The target is a HicB family protein from Legionella, possibly a single domain of it, with the sequence: MKKIYHGIAFECSALEDNGMYRGFCAFFFHNNQYSYVIKKSVSEIAETKEEAENQAVELAKNYIERGLF

The starting binder is a nanobody (VHH), numbered sequentially along its chain rather than by an antibody scheme: EVQLQASGGGLVQAGGSLRLSCAASGRTSGLYAIAWFRQAPGKEREFVTAIYLRDDFESYTDSVKGRFTISRDNAKNTVYLEMNSLKPEDTAVYYCATTSERLGLDVVDESYYDYWGQGTQVTVSS

Predicted structure:
């Protein structure tokens, strides 16, 4: 899913891993030289895809609030 | 002082795969990120990918995302670059680099990297 938070766009998804789910978040940037992505998987796994995606959304929002990286 | 050693380059057919390694030694505590840059003949060196060592965020230039994966071992002294679906355009000398300075989005700017490994040649033939 795609979101914009405080002017910063990000995407979240979840992938199945042995009957559980792991969330992922990705941030997209560009400048005069590069178009690039910064991404991370969520450390915890979840029982549902929805939970895993929500964990990824919260991870992304937390990093945006902290000034990123 | 930090020393970096890049290895794993070689000749591969288009569509093939290679795995590069960047081994860090010396004062490796406190490093912020390890990045790969590449330089094709006659071109400027360009950013490829990086891993942020505190959070394990991974950055990729768009031309390699989905094809290249950066990772590190549990001791965090060696960083790997898995290169899949290689194209002739990926032909270059690949360099790993690191710094202890917090870069944020400047991770793509080579001028902020204090320590550089020797390059390893990757050649992708048609």
């Amino acid at each position: 899913m795609k979101k914009i938070y405080h002017g910063i766009a990000f995407e979240c998804s979840a992938l199945e891993d042995n009957g559980m789910y792991r969330g992922f978040c990705a941030f997209f940037f560009h400048n005069n030289q590069y178009s690039y992505v910064i991404k991370k998987s969520v450390s915890e796994i979840a029982e549902t895809k929805e939970e895993a995606e929500n964990q990824a959304v919260e991870l992304a929002k937390n990093y945006i609030e902290r000034g990123l990286f | 002082e930090v020393q970096l050693q890049a290895s794993g380059g070689g000749l591969v057919q288009a569509g093939g795969s290679l795995r590069l390694s960047c081994a860090a030694s010396g004062r490796t505590s406190g490093l912020y990120a390890i990045a790969w840059f590449r330089q094709a003949p006659g071109k400027e060196r360009e950013f490829v990918t990086a891993i942020y060592l505190r959070d394990d965020f991974e950055s990729y230039t768009d031309s390699v995302k989905g094809r290249f994966t950066i990772s590190r071992d549990n001791a965090k002294n060696t960083v790997y670059l898995e290169m899949n679906s290689l194209k002739p355009e990926d032909t270059a000398v690949y360099y790993c680099a690191t710094t202890s300075e917090r870069l944020g989005l400047d991770v793509v700017d080579e001028s902020y990297y204090d320590y550089w490994g020797q390059g390893t040649q990757v050649t992708v033939s048609s």

All structures and binding outcomes described here are computational estimates, and none has been measured.

The first variant, R102L+L105F+V108T, sharply decreases predicted affinity relative to the starting design. In the original CDR3, R102 hydrogen bonds to the backbone of target F69, L105 rests against target F29 and F69, and V108 lies against target Y34 and Y36. Leucine cannot make the side-chain bond, phenylalanine needs more room, and threonine brings a hydroxyl to an aromatic surface. Any of these could contribute, but the variant has no reliable modelled pose to distinguish them.

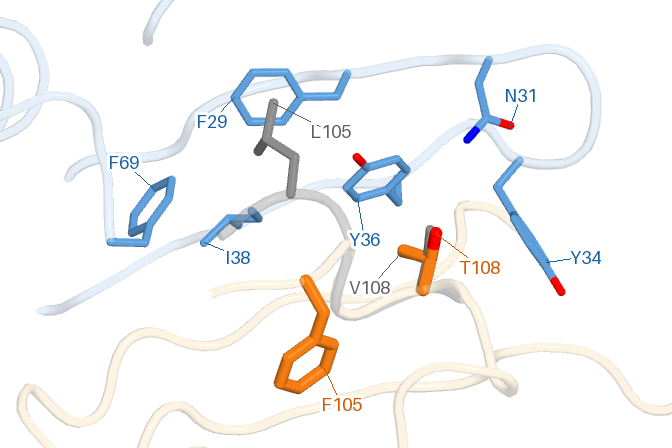
L105F+V108T laid onto the earlier pose near target F29, Y34, Y36 and F69, with old side chains in gray, new ones in orange and target residues in blue. The close-ups each come from a single predicted structure, whose polar contacts are dashed; the text goes by what most predictions agree on, which may be fewer bonds.

Y52N+F57R also brings a large predicted loss. Both substitutions remove aromatic rings from CDR2: Y52 contacts target I38 and F69, while F57 nestles among target F27, I38, K39, K40, Y63 and F69. No convincing complex emerges, and the starting design remains the running best.

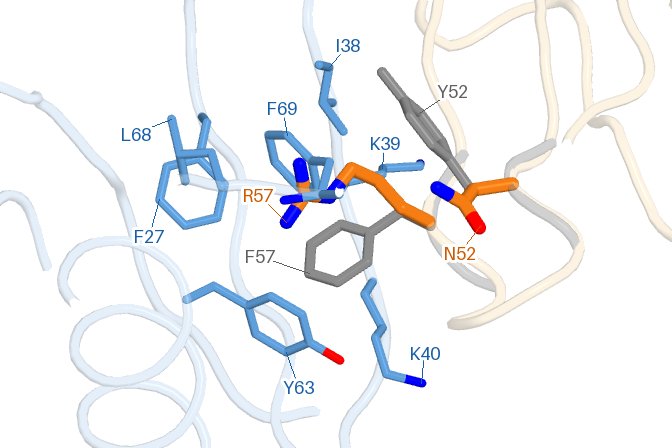
Y52N+F57R superimposed on the earlier pose, with target F27, I38, K40, Y63 and F69.

Y52N+L105V is predicted to be strongly deleterious. It shortens a side chain in each of CDR2 and CDR3, both of which originally touch target F69. Without a dependable pose, it is unclear which contacts survive or which substitution matters more.

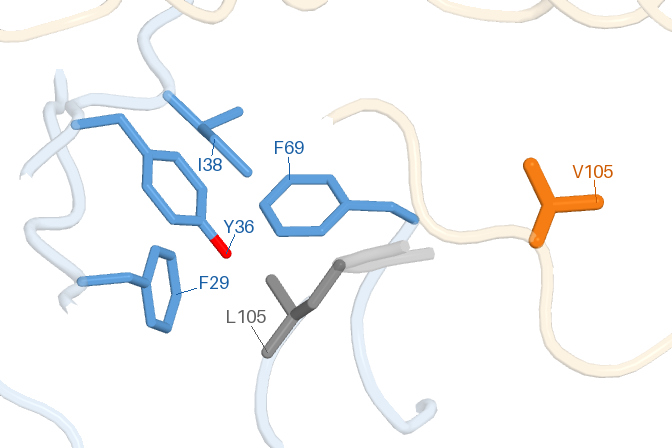
L105V placed on the earlier pose beside target F29, Y36, I38 and F69.

With Y52M+F57Y+G104V, predicted affinity falls steeply. The variant exchanges the ring at 52 for a flexible chain, adds a hydroxyl to the closely surrounded ring at 57, and branches a CDR3 glycine that only grazes target F69. Crowding is conceivable, although the binder cannot be placed with confidence.

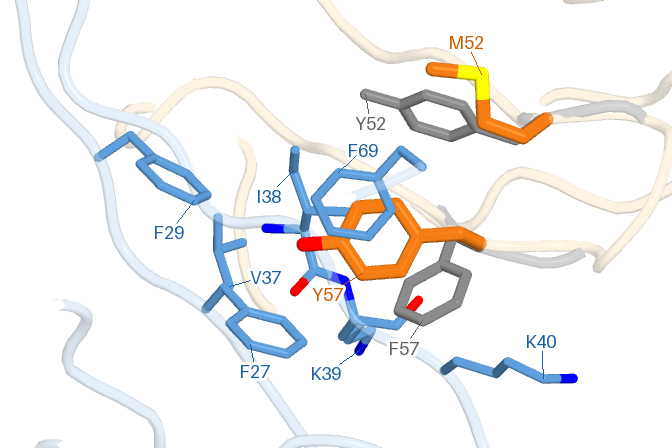
Y52M+F57Y overlaid on the earlier pose, near target F27, I38, K40 and F69.

A large predicted loss follows from Y32F+F57H+V108L. Y32, in CDR1, hydrogen bonds to the backbone of target F69, and phenylalanine lacks the hydroxyl for this. Histidine makes position 57 smaller and more polar, while leucine extends the side chain facing target Y34 and Y36. The pose is too uncertain to separate these effects.

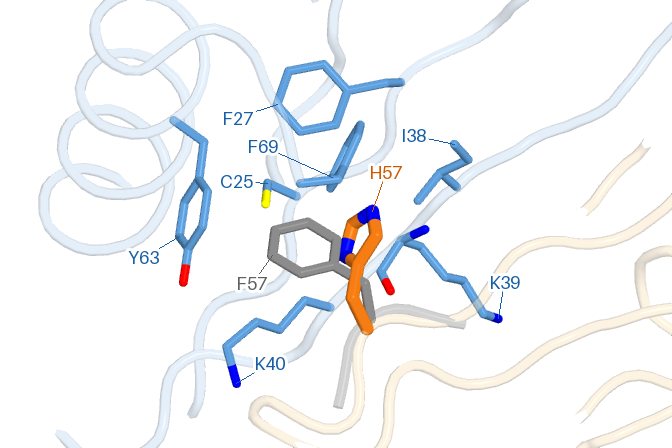
F57H laid onto the earlier pose among target F27, I38, K40, Y63 and F69.

F57R+L105V+D106Q increases predicted affinity and becomes the running best. R57 gives up the phenylalanine's contacts with target F27, K39 and F69, but still lies along target I38, K40 and Y63 and adds a hydrogen bond to the backbone of target L68. Arginine plausibly suits this site because its long stem can pack while its tip donates hydrogen bonds. V105 keeps the contacts with target F29 and F69 and the backbone bond to target Y36, and gains a backbone-to-backbone bond with F69. Position 106 has no persistent target contact before or after.

Elsewhere, binder E46 and S59 gain packing against target Y34 and I38, respectively. Binder Y52 and R102 lose their contacts with target F69, and binder D62 loses its side-chain bond to target S35. No single substitution can be credited, particularly as F57R and L105V each fared poorly alongside Y52N.

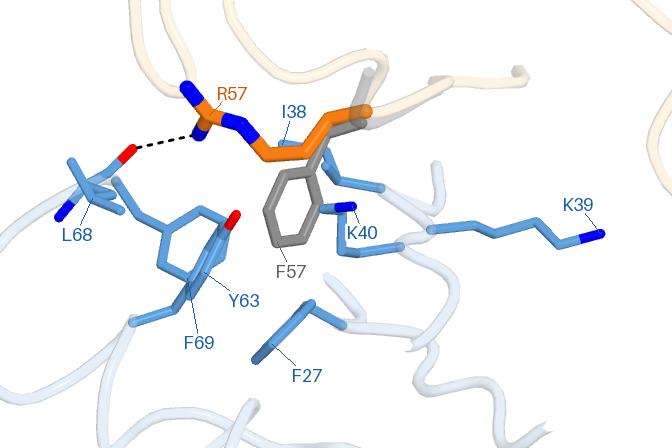
F57R with target F27, I38, K40, Y63, L68 and F69.

Against this new running best, G104N+V108P is predicted to be highly deleterious. N104 reaches further than glycine, bonding to the backbone of target G67 and touching target L68, and P108 still contacts target Y34 and Y36. Binder D62 also regains its bond to target S35. However, framework residues E46 and F47 lose their hold on target Y34, including the backbone hydrogen bond from F47. A stiffer CDR3 may disturb this part of the interface at a cost the new contacts cannot repay.

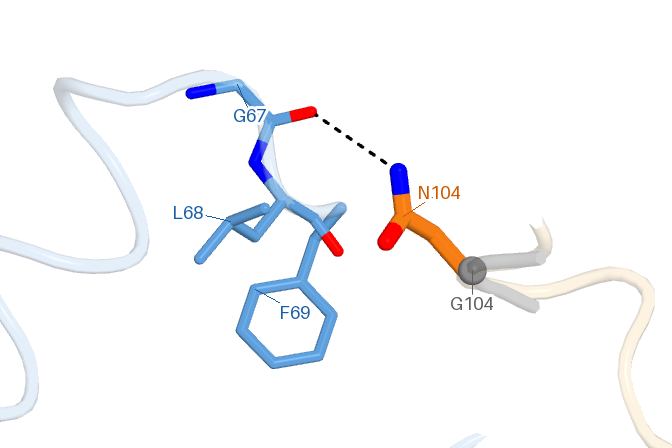
G104N beside target G67, L68 and F69.

Predicted affinity decreases markedly with Y52H+V105I, and no credible pose is found. Histidine offers target I38 a smaller, more polar ring than tyrosine. Isoleucine adds only one carbon, but does so where V105 fits against target F29 and F69 and makes backbone bonds, so even this conservative substitution might interfere.

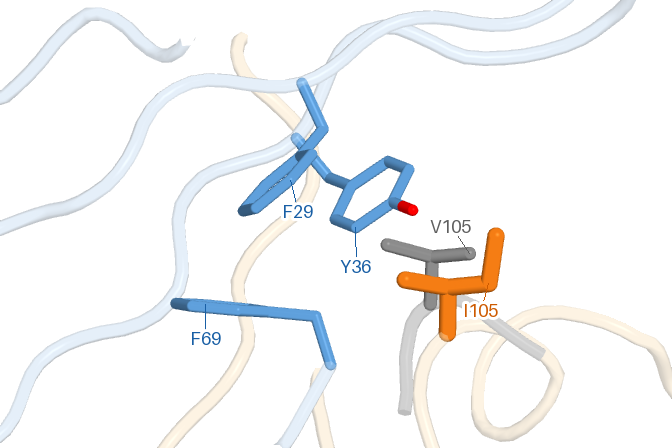
V105I next to target F29, Y36 and F69.

Y52I+R57Y likewise produces a large predicted loss. Isoleucine keeps position 52 hydrophobic beside target I38, whereas a rigid tyrosine at 57 may be unable to follow arginine's path to the backbone of target L68. That remains conjecture, since the variant's placement is unresolved.

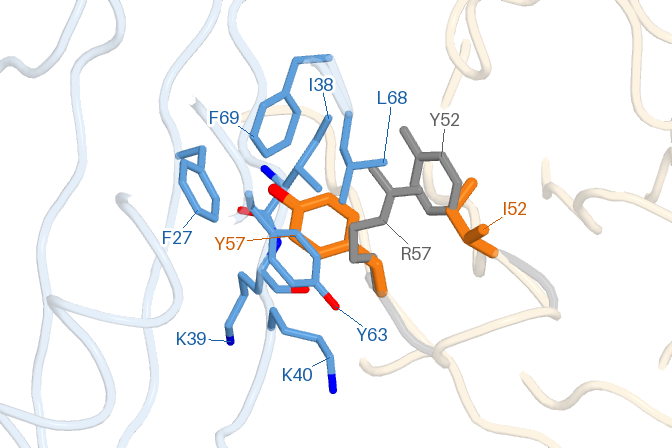
Y52I+R57Y superimposed on the earlier pose, near target I38, K40, Y63 and L68.

Y52N+Y112K is predicted to be beneficial and is carried forward as the running best. N52 relinquishes the tyrosine's contact with target I38, and CDR3 position 112 has no lasting target contact in either form. Binder D55 gains packing against target K40, while binder S59 loses its packing on target I38 and its bond to the backbone of target V37. These shifts do not readily explain the gain. Y52N appeared earlier in two strongly deleterious variants, so its effect probably depends on the rest of the binder.

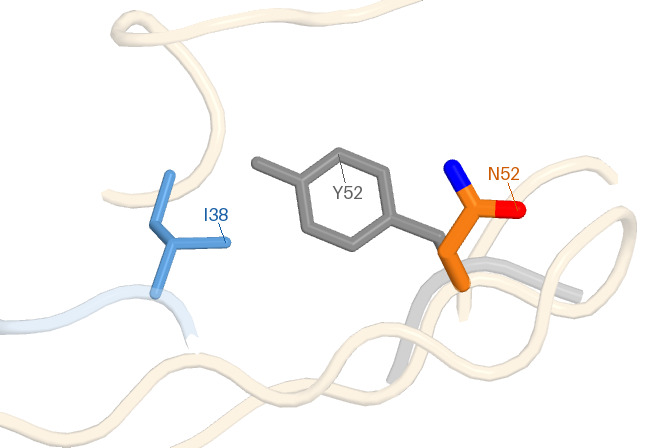
Y52N beside target I38.

R57D+S59V, made on this background, greatly decreases predicted affinity. D57 forms a salt bridge with target K40 and a hydrogen bond to target Y63, but loses the contacts with target I38 and L68. Its CDR2 neighbour V59 meets target Y36, I38 and F69, and binder Y32, A33 and N52 also settle against F69. Meanwhile, binder D55 loses its bonds to target K40 and Y63 and its packing on K40. The new aspartate appears to compete for the partners of D55, so an attractive charge pair may merely displace existing interactions.

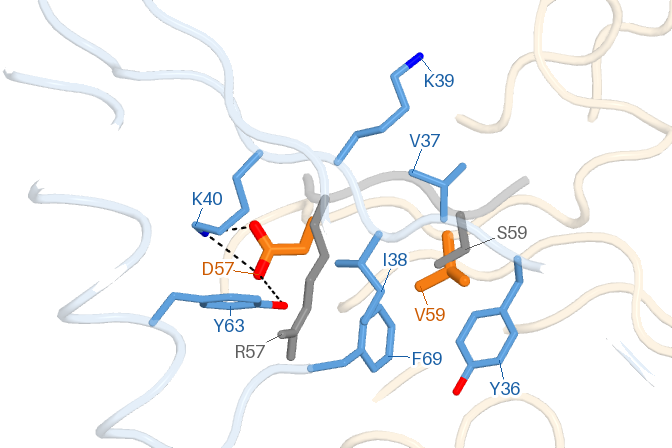
R57D+S59V with target Y36, I38, K40, Y63 and F69.

The predicted loss for D55S+R57P is also large, with no well-defined complex. In the running best, these CDR2 residues together engage target I38, K40, Y63 and L68. Serine removes a negative charge near K40, and proline both shortens the side chain and constrains the backbone, either of which could unsettle the loop.

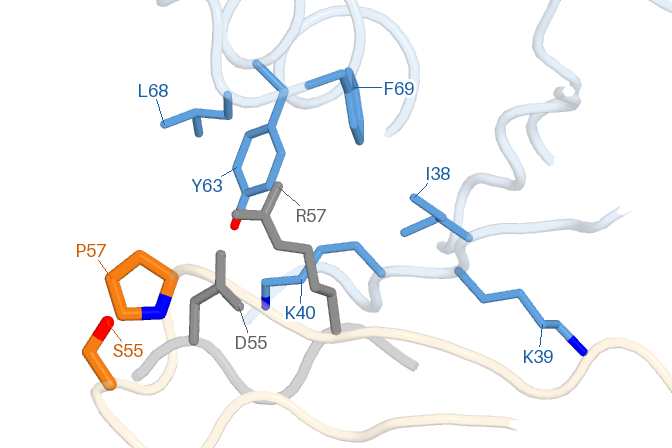
D55S+R57P laid onto the earlier pose, near target I38, K40, Y63 and L68.

R57K+S59P is predicted to be strongly deleterious. Lysine preserves the charge but lacks arginine's broad hydrogen-bonding group. S59 makes only glancing contact with target V37 and I38, yet it lies between binder E58 and Y60, whose backbones pair with target K39 and V37. Proline might distort that pairing, though there is no trustworthy pose to confirm it.

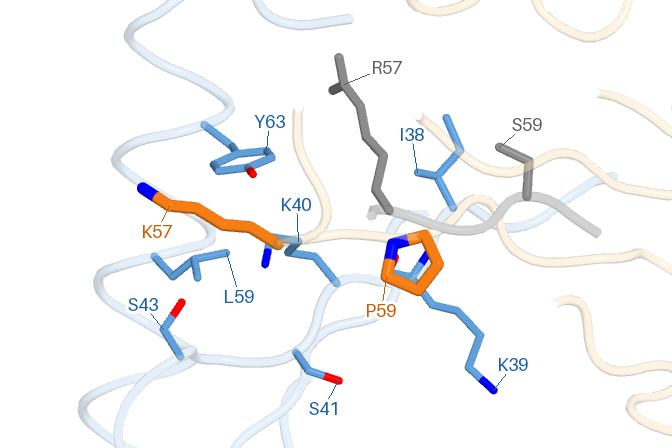
R57K+S59P overlaid on the earlier pose, with target I38, K39, K40 and Y63.

For R57H+E58K+S59L, predicted affinity drops substantially and the binding geometry is uncertain. Histidine has less reach toward target L68, and leucine adds bulk beside target V37 and I38. E58 bonds to target K39 through its backbone, which lysine could also do, but the reversed charge may be unwelcome near a target lysine.

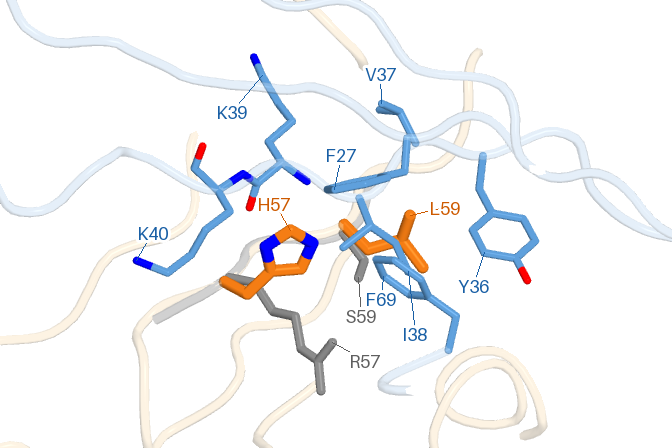
R57H+S59L placed on the earlier pose, near target V37, I38, K39 and K40.

R57E+G104Y+V108M gives a severe predicted loss. Glutamate cannot donate arginine's hydrogen bond to the backbone of target L68. In CDR3, tyrosine introduces a ring where glycine skims target L68 and F69, and methionine lengthens the side chain against target Y34 and Y36. With no reliable complex, the cause stays open.

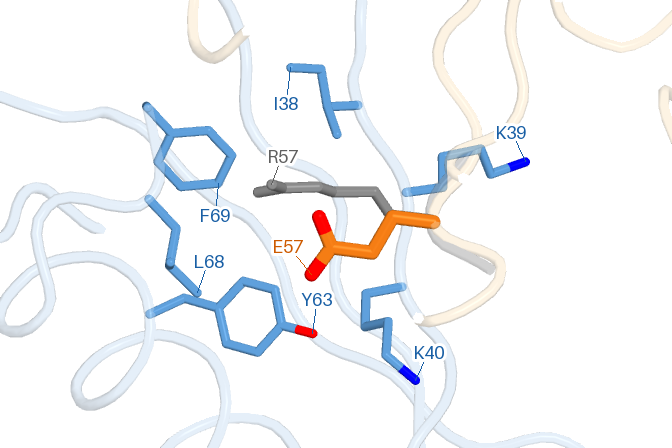
R57E laid onto the earlier pose beside target I38, K40, Y63 and L68.

S59T+G104E+V105I decreases predicted affinity by a wide margin and yields no secure pose. Threonine adds a methyl near target V37 and I38, and glutamate places a charge near the hydrophobic target L68 and F69. V105I recurs with another poor outcome, consistent with limited room beside target F29, although it is again not tested alone.

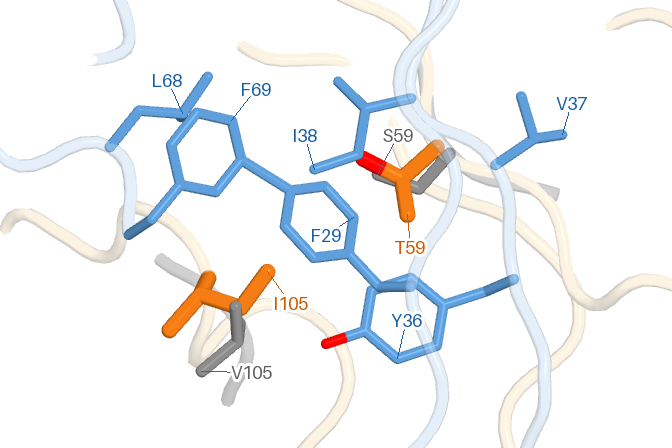
S59T+V105I with target F29, Y36, V37, I38 and F69.

D55T+R57F+S59G is predicted to be highly deleterious. The restored F57 packs broadly against target C25, F27, I38, K39, K40, Y63 and F69, and binder Y32 and N52 gain bonds to the F69 backbone. G59, like serine, scarcely meets the target. T55 keeps the backbone bond to target K40 but no longer hydrogen bonds to target Y63. Also lost are the bond from position 57 to target L68 and the backbone pairing of binder V105 with target F69. Broader packing apparently does not make up for these particular hydrogen bonds.

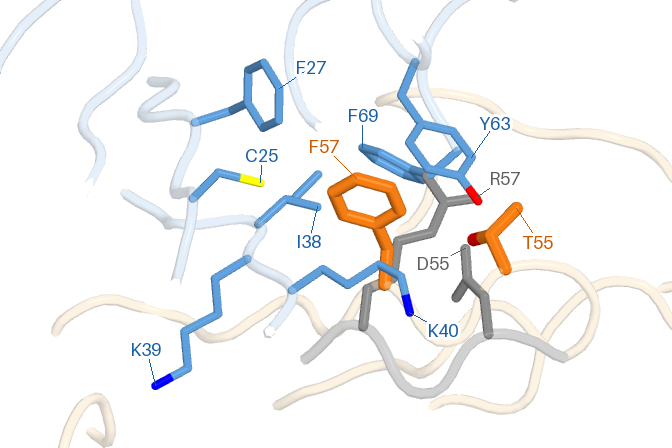
D55T+R57F among target C25, F27, I38, K40, Y63 and F69.

A large predicted loss accompanies E58D+S59R+V105T. The variant shortens the acidic residue paired with target K39, inserts a long cation beside target V37 and I38, and replaces a valine methyl with a hydroxyl against target F29 and F69. Burying that hydroxyl could be costly, but the complex is too poorly defined to tell.

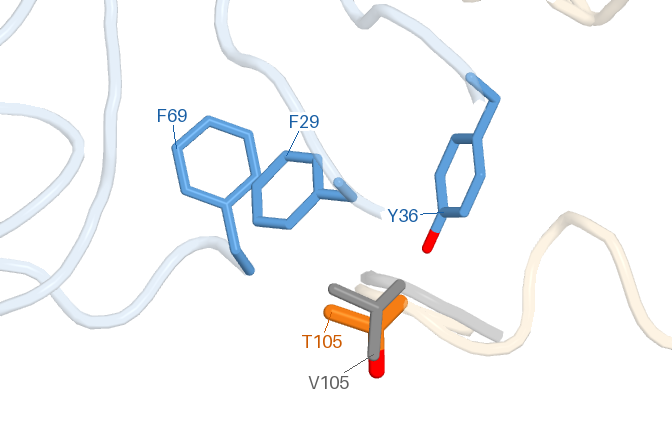
V105T superimposed on the earlier pose beside target F29, Y36 and F69.

With R57V+S59M+V108I, predicted affinity decreases sharply and the binder adopts a different pose. V57 retains only target I38 among arginine's partners, M59 lies against target Y34 and Y36, and I108 keeps Y34 but loses Y36. Methionine thus takes up the aromatic pair that V108 had covered, suggesting that the added hydrophobic surface favors a less productive arrangement.

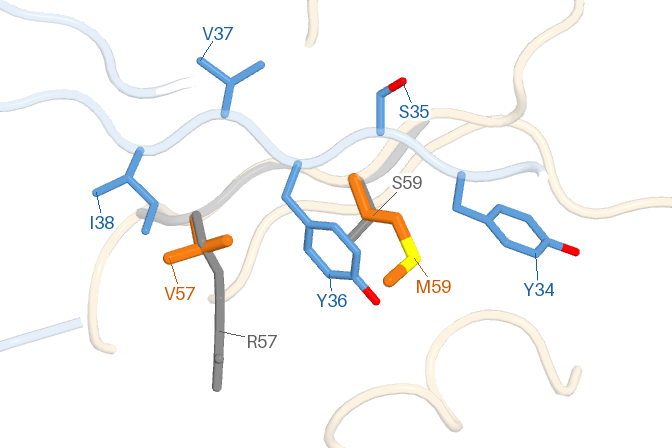
R57V+S59M with the old binder laid onto the new pose, near target Y34, S35, Y36, V37 and I38.

The best design overall carries Y52N+F57R+L105V+D106Q+Y112K. It shows a large predicted gain over the starting design and has a confidently modelled interface. Its sequence is: EVQLQASGGGLVQAGGSLRLSCAASGRTSGLYAIAWFRQAPGKEREFVTAINLRDDRESYTDSVKGRFTISRDNAKNTVYLEMNSLKPEDTAVYYCATTSERLGVQVVDESKYDYWGQGTQVTVSS

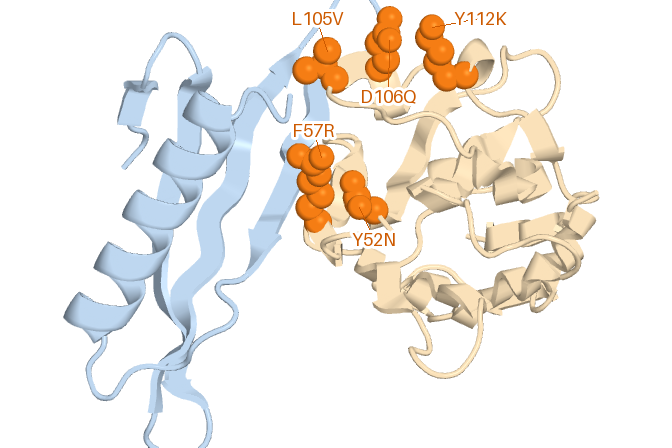
The whole final complex, with the target in pale blue, the binder in pale orange and side chains that differ from the start as orange spheres.

For this target, the predictions favor a binder that follows the stretch from Y34 to K40 with backbone hydrogen bonds. Binder F47, D62, Y60, E58 and D55 bond in this way to target Y34, S35, V37, K39 and K40, respectively, so the framework carries much of the interface. Binder E46 and F47 add packing against target Y34, as Y60 and K65 do against target V37.

In CDR2, the favored arrangement is an aspartate at 55 that hydrogen bonds to target Y63, an arginine at 57 that spans target I38, K40 and Y63 to reach the L68 backbone, and a small serine at 59. In CDR3, it is glycine at 104 and compact hydrophobic side chains at 105 and 108, where valines meet the target's aromatic pairs F29/F69 and Y34/Y36. The valine at 105 also makes backbone bonds to target Y36 and F69. N52, Q106 and K112 belong to the favored combination but have no steady target contact to explain their role.

The predictions argue against replacing R57 once it is established, adding bulk at 59, 104 or 108, and introducing proline at the interface. Above all, they disfavor gaining new contacts at the expense of the existing hydrogen bonds to target Y34, K40, Y63 and L68. Because every variant combines substitutions, these preferences describe residues in context rather than independent effects.